The target is a copper chaperone from Xanthocytophaga, possibly a single domain of it.

Target sequence: MEIFKFKTDIYSIESRAGITPLLNEDAKIAHWHINSDDQTLTVSGNELDPEHVKKLVAQAGFQAKLIEVFGASGSSL

Starting nanobody, numbered sequentially along the chain: QVQLQESGGGLVQAGGSLRLSCAASGSISSFELIGWYRQAPGKQRELVAVIEGEETAYADSVKGRFTISRDNAKNTVYLQMDSLRPEDTAVYYCNAGNWDSNFPEYWGQGTQVTVSS

Modelled complex:
Amino acid sequence: MEIFKFKTDIYSIESRAGITPLLNEDAKIAHWHINSDDQTLTVSGNELDPEHVKKLVAQAGFQAKLIEVFGASGSSL
Amino acid sequence: QVQLQESGGGLVQAGGSLRLSCAASGSISSFELIGWYRQAPGKQRELVAVIEGEETAYADSVKGRFTISRDNAKNTVYLQMDSLRPEDTAVYYCNAGNWDSNFPEYWGQGTQVTVSS
């Protein structure tokens, strides 16, 4: 299971409130964490595609750029 | 376990006012993020207003008309809705959550607000 870390423009109370229900409802996301101090979103899940996460963040009106991948050598097919 | 129960919805004429309440069965001070969301038929659920501590934020469509507040002694969050418009018609949901999936998120069951023209 990969862990993806994104740099985001999620930093305000409004932006955090806009995205968190979408993260909780997503079937592919098992875990997530928002760090407002450094404006990052960390997500993991089964067969999670980082483009899926970018799309979800875009639905909330924000942007995400993948900056780190942990726990595996890359995306699974 | 925390349960959230909304109240105060109903039918109101355009230009009217309603006050929604979200009562929690536990302390709301343990949640970092408490907000109101709404969903109209055939539309995606959208953020209306949110409160964290004393900081508040509003969707652009409700700024100047809606006010979120909380009373920690009563474990209740309010949404004062003034100058209501037909486009405010929706089911309104209270949400209590945090910045991390390891902490629980709670939703109320929703309360219907209908604004007639």
């Amino acid at each position: 299971m990969e862990i993806f870390k994104f740099k985001t423009d999620i930093y305000s109370i409004e932006s955090r409130a806009g995205i968190t229900p979408l993260l909780n409802e997503d079937a592919k996301i098992a875990h997530w964490h928002i760090n407002s101090d450094d404006q990052t979103l960390t997500v993991s899940g089964n067969e999670l595609d980082p483009e899926h996460v970018k799309k979800l963040v875009a639905q909330a009106g924000f942007q995400a750029k993948l900056i780190e991948v942990f726990g595996a050598s890359g995306s699974s097919l | 376990q925390v349960q959230l129960q909304e109240s105060g919805g109903g039918l109101v004429q355009a230009g009217g006012s309603l006050r929604l309440s979200c009562a929690a069965s536990g302390s709301i001070s343990s949640f970092e993020l408490i907000g109101w969301y709404r969903q109209a038929p055939g539309k995606q659920r959208e953020l209306v207003a949110v409160i964290e501590g004393e900081e508040t934020a509003y969707a652009d469509s409700v700024k100047g008309r809606f006010t979120i507040s909380r009373d920690n002694a009563k474990n209740t969050v309010y949404l004062q809705m003034d100058s209501l418009r037909p486009e405010d018609t929706a089911v309104y949901y209270c949400n209590a959550g945090n910045w991390d999936s390891n902490f629980p998120e709670y939703w109320g069951q929703g309360t219907q607000v209908t604004v007639s023209s």

All structures and binding changes described here are predictions from a computational model, not experimental observations.

## Variant 1: Asn98→Thr

Asn98, in the binder's CDR3, only grazes the target's Thr20 and Trp32. With threonine in its place, the variant comes out behind in the prediction, and the starting design remains the incumbent. The model cannot place the variant reliably on the target. Such faint original contacts do not explain the loss, though a β-branched residue may alter the shape of the loop.

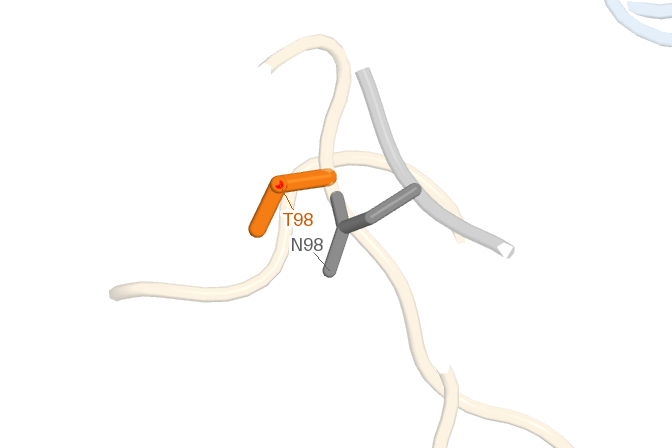
Asn98→Thr, with the old side chain gray and the new one orange; target residues, blue in the close-ups, are too distant to appear here. Dashes in these pictures mark polar contacts in a single prediction; the text follows the consensus of the predictions, so the two can differ.

## Variant 2: Leu33→Glu/Glu105→Tyr

The binder's Leu33, in CDR1, rests against Ala17 of the target helix, while its Glu105, in CDR3, touches and hydrogen-bonds to the target's Asn24. Predicted affinity falls, and both edits are dropped. No dependable complex emerges. A charge beside alanine's methyl group could be costly, as could a bulky ring near Asn24, but the two effects cannot be separated.

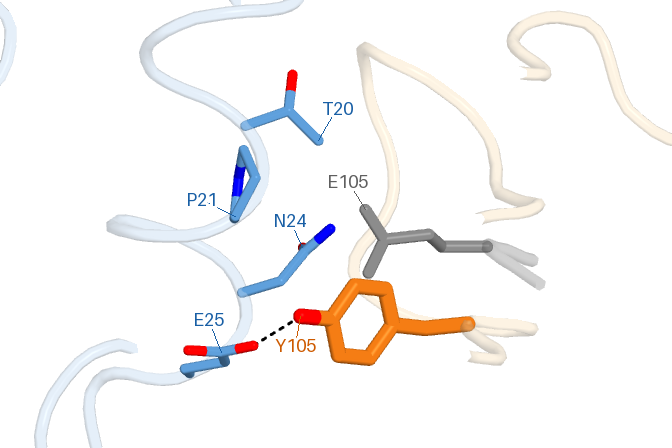
Glu105→Tyr beside the target's Thr20, Pro21, Asn24 and Glu25.

## Variant 3: Leu33→Phe/Tyr58→Glu

Here the binder's Leu33, the neighbour of target Ala17, changes together with Tyr58, a CDR2 residue that brushes the target's Glu14. The modelled interface deteriorates, so the incumbent stays. The binding geometry is uncertain. Phenylalanine may crowd the helix, or the new glutamate may repel Glu14.

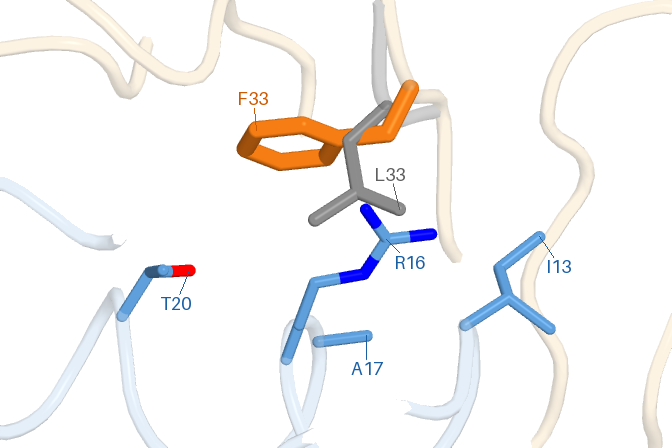
Leu33→Phe, overlaid on the earlier design's pose, with the target's Ile13, Arg16, Ala17 and Thr20.

## Variant 4: Asp100→Phe

Asp100 in CDR3 lies against His33, on a target strand, and hydrogen-bonds to it. This variant comes out behind in the prediction and is set aside. Its position on the target is unresolved. Although aromatic rings can stack with histidine, phenylalanine has no side-chain group to replace aspartate's hydrogen bond, a plausible cause of the loss.

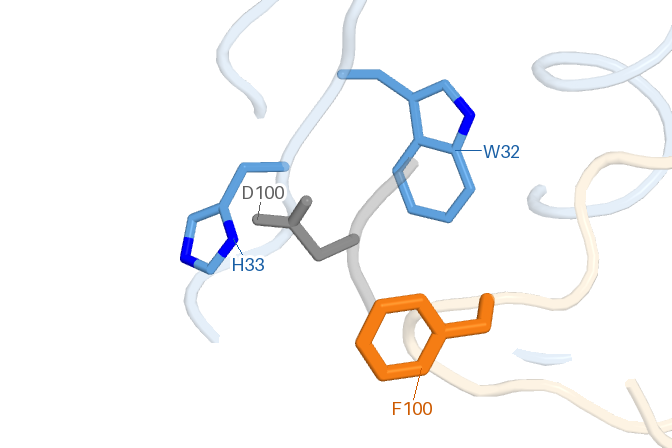
Asp100→Phe, overlaid on the earlier design's pose, near the target's Trp32 and His33.

## Variant 5: Glu105→Asp

This edit shortens the CDR3 side chain that touches and hydrogen-bonds to the target's Asn24, keeping its charge. Predicted affinity falls, and glutamate is retained. The model settles on no trustworthy arrangement, so it is unclear whether the shorter side chain fails to reach Asn24 or something else is disturbed.

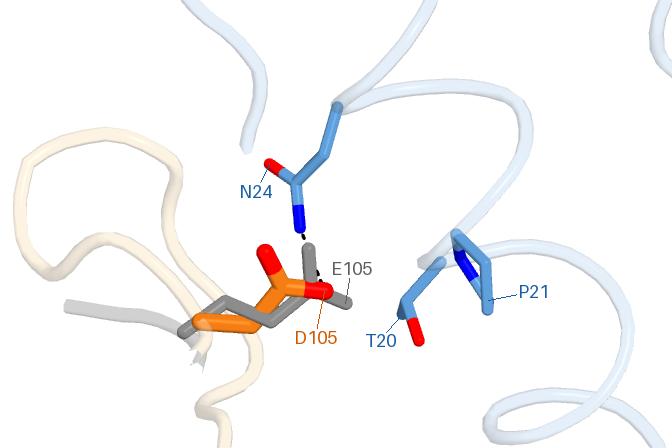
Glu105→Asp with the target's Thr20, Pro21 and Asn24.

## Variant 6: Ser101→Val

Ser101 in CDR3 nestles against the target's His31 and Trp32. Both its main chain and its hydroxyl hydrogen-bond to the Trp32 backbone. With valine, the modelled interface deteriorates and the edit is discarded. No reliable contacts can be assigned. Valine removes the hydroxyl and adds a branch, either of which could upset this close approach to the strand.

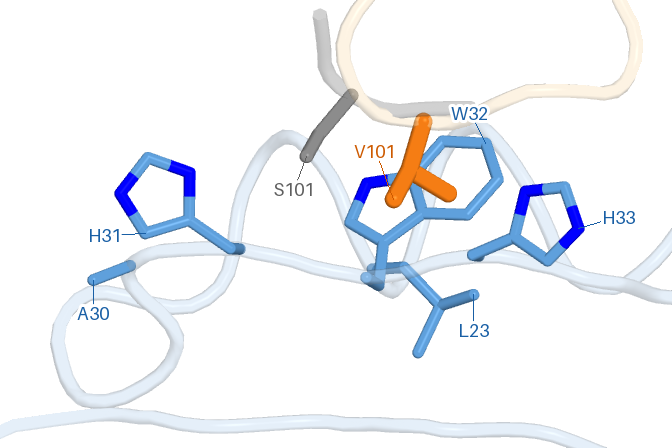
Ser101→Val, overlaid on the earlier design's pose, near the target's Ala30, His31, Trp32 and His33.

## Variant 7: Ser101→Thr

Threonine preserves the hydroxyl with which the binder's Ser101 bonds to the backbone of target Trp32, and adds a methyl group. The variant comes out behind the incumbent in the prediction. Its placement is again doubtful. A hydroxyl alone appears insufficient, which suggests that serine's small size matters too.

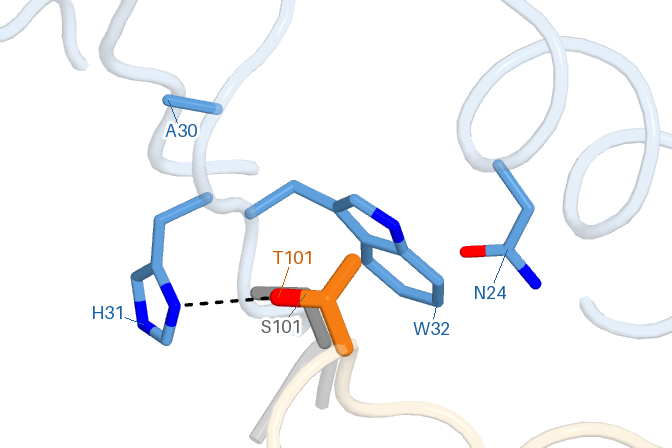
Ser101→Thr among the target's Asn24, Ala30, His31 and Trp32.

## Variant 8: Trp99→Tyr/Asn102→Tyr

In CDR3, Trp99 leans on the target's Arg16 and forms a main-chain hydrogen bond with the target's Ile34; Asn102 scarcely reaches the target's His31. Predicted affinity rises, and this variant becomes the incumbent with both edits.

Tyr99 keeps tryptophan's contacts and adds a hydrogen bond to Arg16, whereas Tyr102 makes no persistent contact with the target. Tyrosine plausibly suits arginine because it offers both a flat ring and a hydroxyl that can accept a hydrogen bond. Neither edit is tried alone, however, so neither can take the credit.

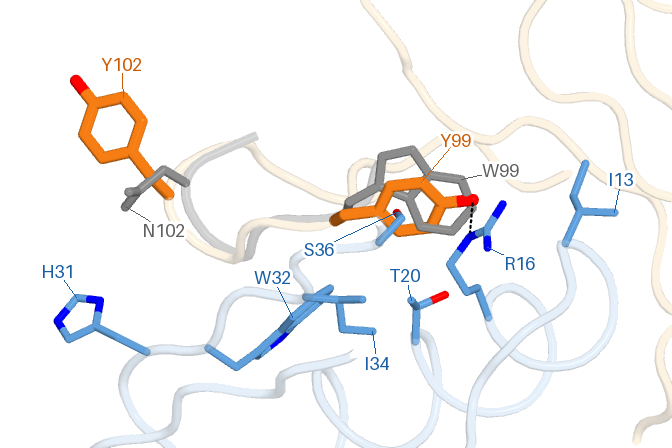
Trp99→Tyr/Asn102→Tyr, with target residues including Arg16, Thr20, His31, Trp32 and Ile34.

## Variant 9: Ser101→Asp

In the new incumbent, the binder's Ser101 still bonds to the backbone of target Trp32. Aspartate makes predicted affinity fall sharply, and serine stays. The complex is too uncertain to interpret directly. A carboxylate is larger than a hydroxyl and cannot donate a hydrogen bond, so it may fit poorly against the strand.

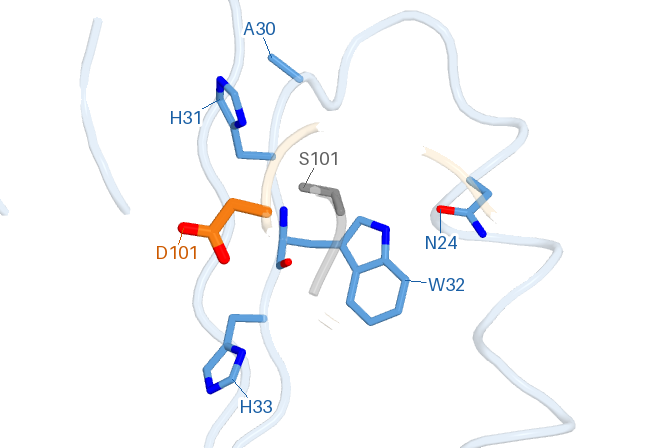
Ser101→Asp near the target's Asn24, His31, Trp32 and His33.

## Variant 10: Tyr99→Glu

The binder's Tyr99 lies along the target's Arg16, hydrogen-bonds to it, and pairs through its backbone with target Ile34. The glutamate variant comes out far behind in the prediction and is rejected. It has no well-defined position on the target. A salt bridge to Arg16 is conceivable, but the result suggests that the ring's broad surface is worth more than an opposite charge.

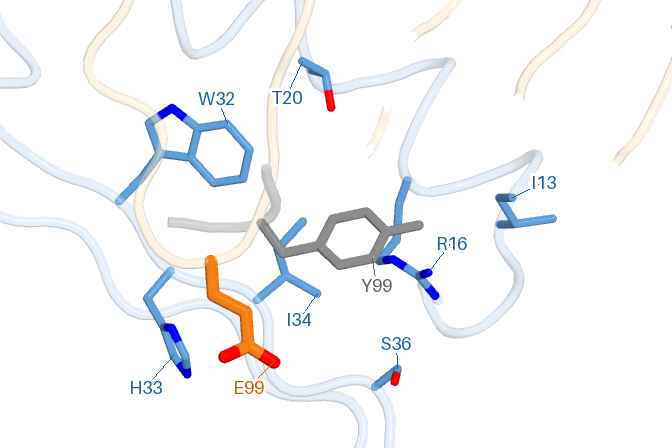
Tyr99→Glu with target residues including Arg16, Thr20, His33 and Ile34.

## Variant 11: Asp100→Leu

Leucine is roughly the shape of the binder's Asp100 but lacks the polar atoms that bond to target His33. The modelled interface deteriorates badly, leaving the incumbent unchanged. No credible complex is obtained. Taken with the phenylalanine result, this points to a need for a polar partner for His33.

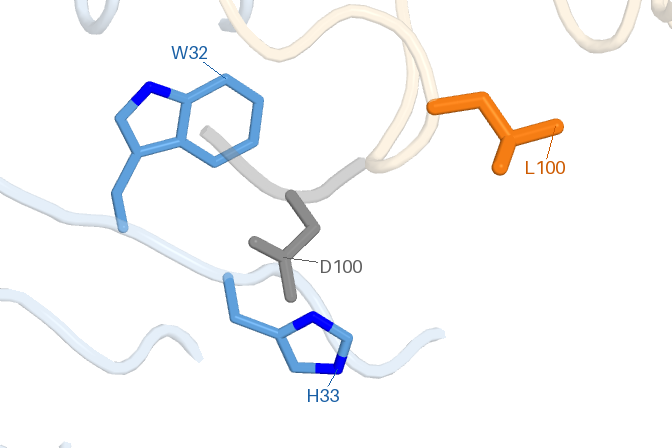
Asp100→Leu, overlaid on the earlier design's pose, beside the target's Trp32 and His33.

## Variant 12: Glu105→Asp

The binder's Glu105, hydrogen-bonded to target Asn24, is shortened again, now with Tyr99 and Tyr102 present. Predicted affinity is essentially unchanged, and the incumbent keeps glutamate. Asp105 both touches Asn24 and hydrogen-bonds to it. Inadequate reach is therefore an unlikely general explanation for variant 5; the edit's effect seems to depend on the rest of the loop.

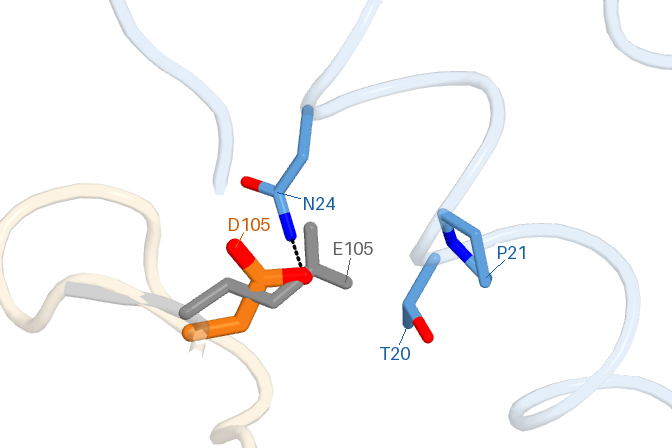
Glu105→Asp near the target's Thr20, Pro21 and Asn24.

## Variant 13: Ser101→Gln

Glutamine puts a longer, neutral, polar side chain where the binder's Ser101 meets target His31 and Trp32. The variant falls far behind in the prediction and is not kept. The model offers no firm placement. An amide can donate hydrogen bonds, but this one probably extends too far to stand in for serine's hydroxyl.

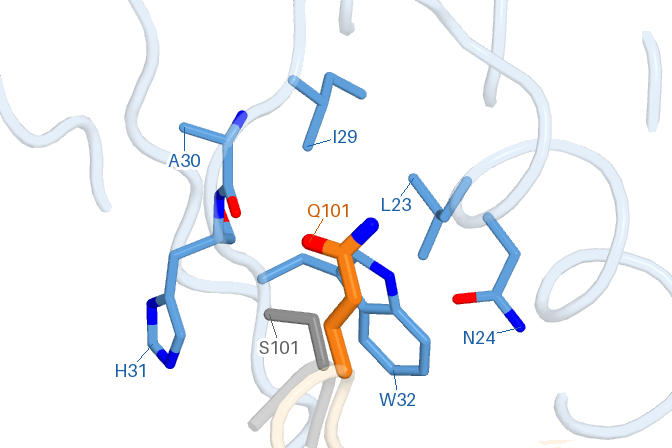
Ser101→Gln with target residues including Leu23, Asn24, Ile29 and Trp32.

## Variant 14: Glu52→Ala

Glu52, in CDR2, forms a salt bridge with the target's Arg16 and touches the target's Ile13. On truncation to alanine, predicted affinity drops steeply, so glutamate remains. The variant's orientation is unresolved. Alanine has neither the charge nor the reach of glutamate, and losing the salt bridge, perhaps along with the Ile13 contact, is the likely cause.

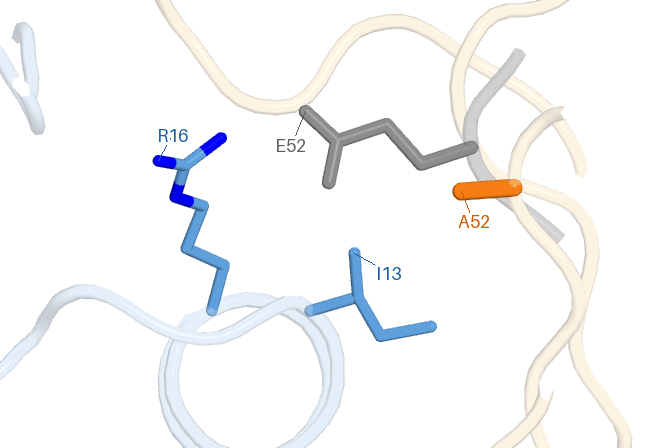
Glu52→Ala facing the target's Ile13 and Arg16.

## Variant 15: Ser101→Arg

A long, positive side chain replaces the binder serine that bonds to the backbone of target Trp32. The modelled interface deteriorates severely, and the incumbent stands. No convincing arrangement is found. Since acidic, basic, neutral polar and nonpolar replacements all fare worse, limited room is a simpler explanation than charge.

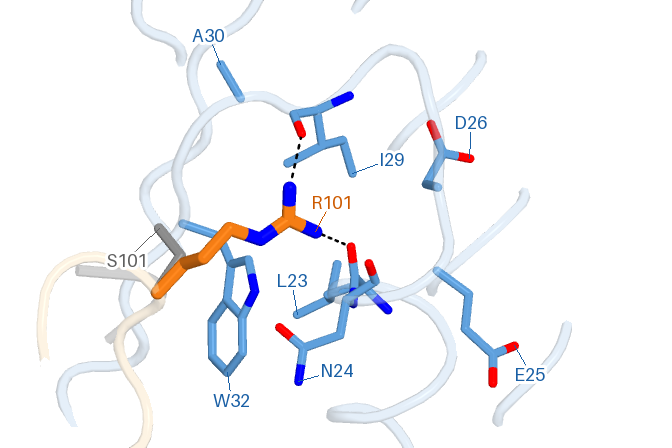
Ser101→Arg with target residues including Asn24, Glu25, Asp26 and Trp32.

## Variant 16: Tyr99→Glu/Ser101→Arg

These edits combine changes to the binder's Tyr99, which contacts target Arg16 and Ile34, and Ser101, which contacts target His31 and Trp32. The pair comes out far behind in the prediction and is discarded. The complex remains ill-defined. Each edit is damaging alone, and their opposite charges bring no apparent rescue.

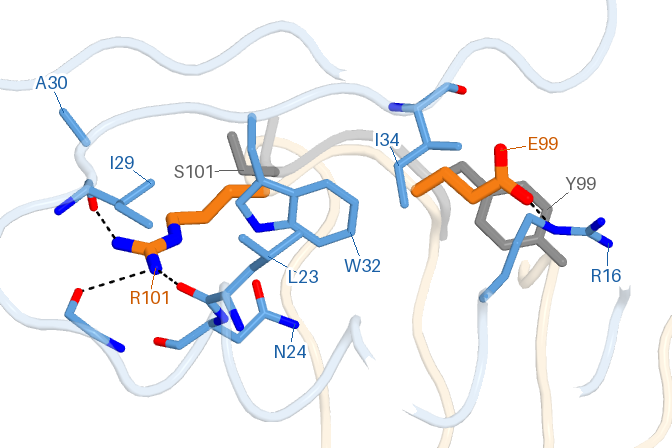
Tyr99→Glu/Ser101→Arg with target residues including Arg16, Asn24, Asp26, Trp32 and Ile34.

## Variant 17: Tyr58→Pro

Tyr58 in CDR2 makes only glancing contact with the target's Glu14. With proline, predicted affinity rises, and the edit joins Tyr99 and Tyr102 in a new incumbent. Pro58 has no lasting contact with the target, so contacts do not explain the gain. Proline restricts the backbone and might help position neighbouring residues, but this is conjecture.

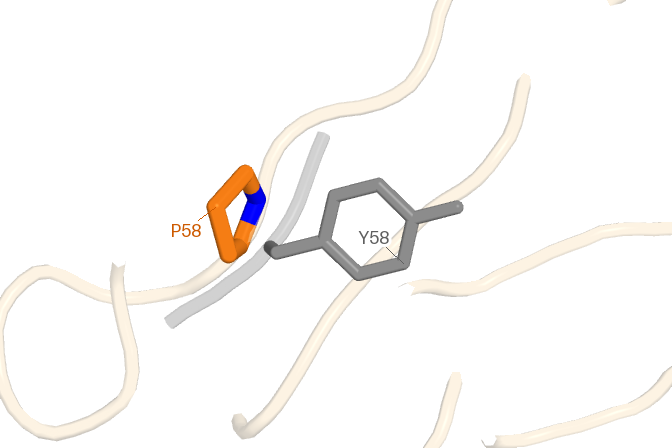
Tyr58→Pro, with no target residue near enough to be drawn.

## Variant 18: Glu105→Leu

Leucine removes the charge at CDR3 position 105, along with the side chain's hydrogen bond to target Asn24. The modelled interface improves greatly, and this variant takes over as the incumbent.

Leu105 lies against both Thr20 and Asn24 of the target. Elsewhere, the binder's Leu33 gains contact with target Thr20, and its Leu47 with target Gly18. The binder's Glu55 loses touch with target Ile13, and Tyr99 loses its hydrogen bond to target Arg16.

The nanobody appears to settle differently against the helix. Leucine can cover threonine's methyl group without the cost of stripping water from a carboxylate, and this probably outweighs the lost interactions. The Tyr99 bond to Arg16 also appears dispensable.

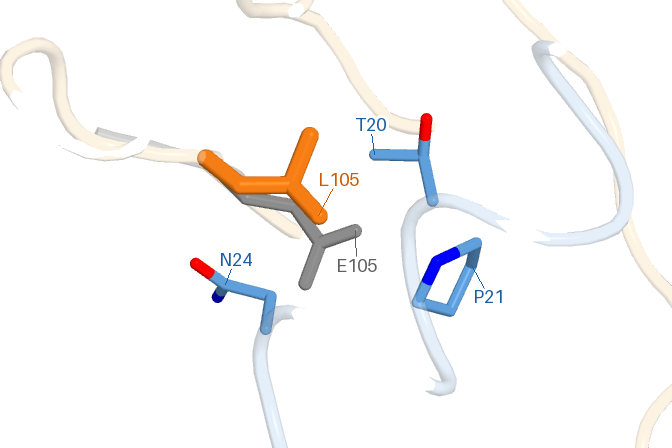
Glu105→Leu beside the target's Thr20, Pro21 and Asn24.

## Variant 19: Gly97→Phe/Leu105→Trp

Both CDR3 edits add large rings: one at Gly97, which has no regular contact with the target, and one at Leu105, which touches target Thr20 and Asn24. Predicted affinity falls sharply, and neither is kept. The model cannot seat the variant with confidence. Tryptophan may be too large for the site, or replacing glycine may distort the loop; the variant does not distinguish these.

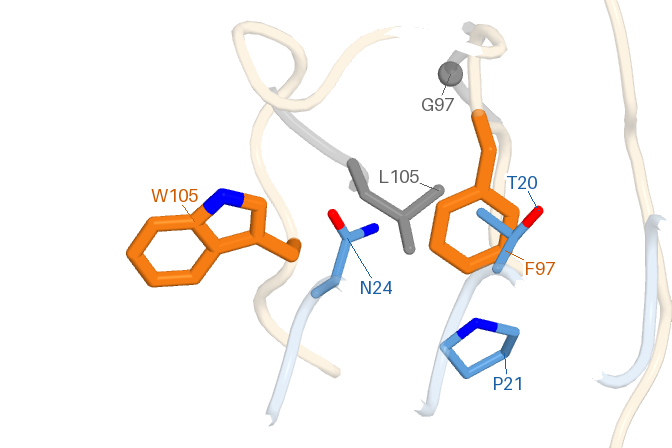
Gly97→Phe/Leu105→Trp near the target's Thr20, Pro21 and Asn24.

## The resulting design

The best design is variant 18, carrying Tyr58→Pro/Trp99→Tyr/Asn102→Tyr/Glu105→Leu. It comes out far ahead of the starting nanobody in the prediction, and its interface is modelled with confidence.

Final sequence: QVQLQESGGGLVQAGGSLRLSCAASGSISSFELIGWYRQAPGKQRELVAVIEGEETAPADSVKGRFTISRDNAKNTVYLQMDSLRPEDTAVYYCNAGNYDSYFPLYWGQGTQVTVSS

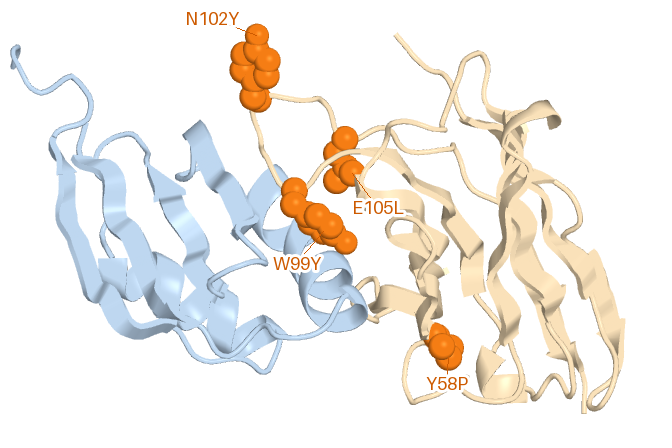
The final complex, with the target pale blue, the binder pale orange and the side chains that differ from the start as orange spheres.

## What this target wants from a binder

The predictions favor largely nonpolar coverage of the target's helical surface from Ile13 to Asn24. The binder's Leu33, Tyr37, Leu47 and Val50 gather around target Ala17, with Ala57 at target Ile13 and Glu14, and Trp107 at target Pro21. Binder Tyr37 also hydrogen-bonds to the Ala17 backbone, and binder Arg45 forms a salt bridge with target Glu25. Of these binder residues, only Leu33 is varied, and never alone. At binder position 105, leucine against target Thr20 and Asn24 is favored over an acid.

The predictions also favor specific partners for target Arg16 and the strand from His31 to Ile34. Arg16 is best served by glutamate at binder position 52 and an aromatic ring at 99, whose backbone bonds to the strand. Target His33 is matched by aspartate at 100, and the target Trp32 backbone by a small serine at 101. Proline at 58 helps in the model without a steady contact.

The changes to avoid, on these predictions, are enlarging Ser101, making position 100 hydrophobic, exchanging the ring at 99 for an acid, truncating Glu52 and putting threonine at 98. Large aromatics at 33, 97 and 105 are suspect, as is an acid at 33 or 58, although each appears only alongside another edit.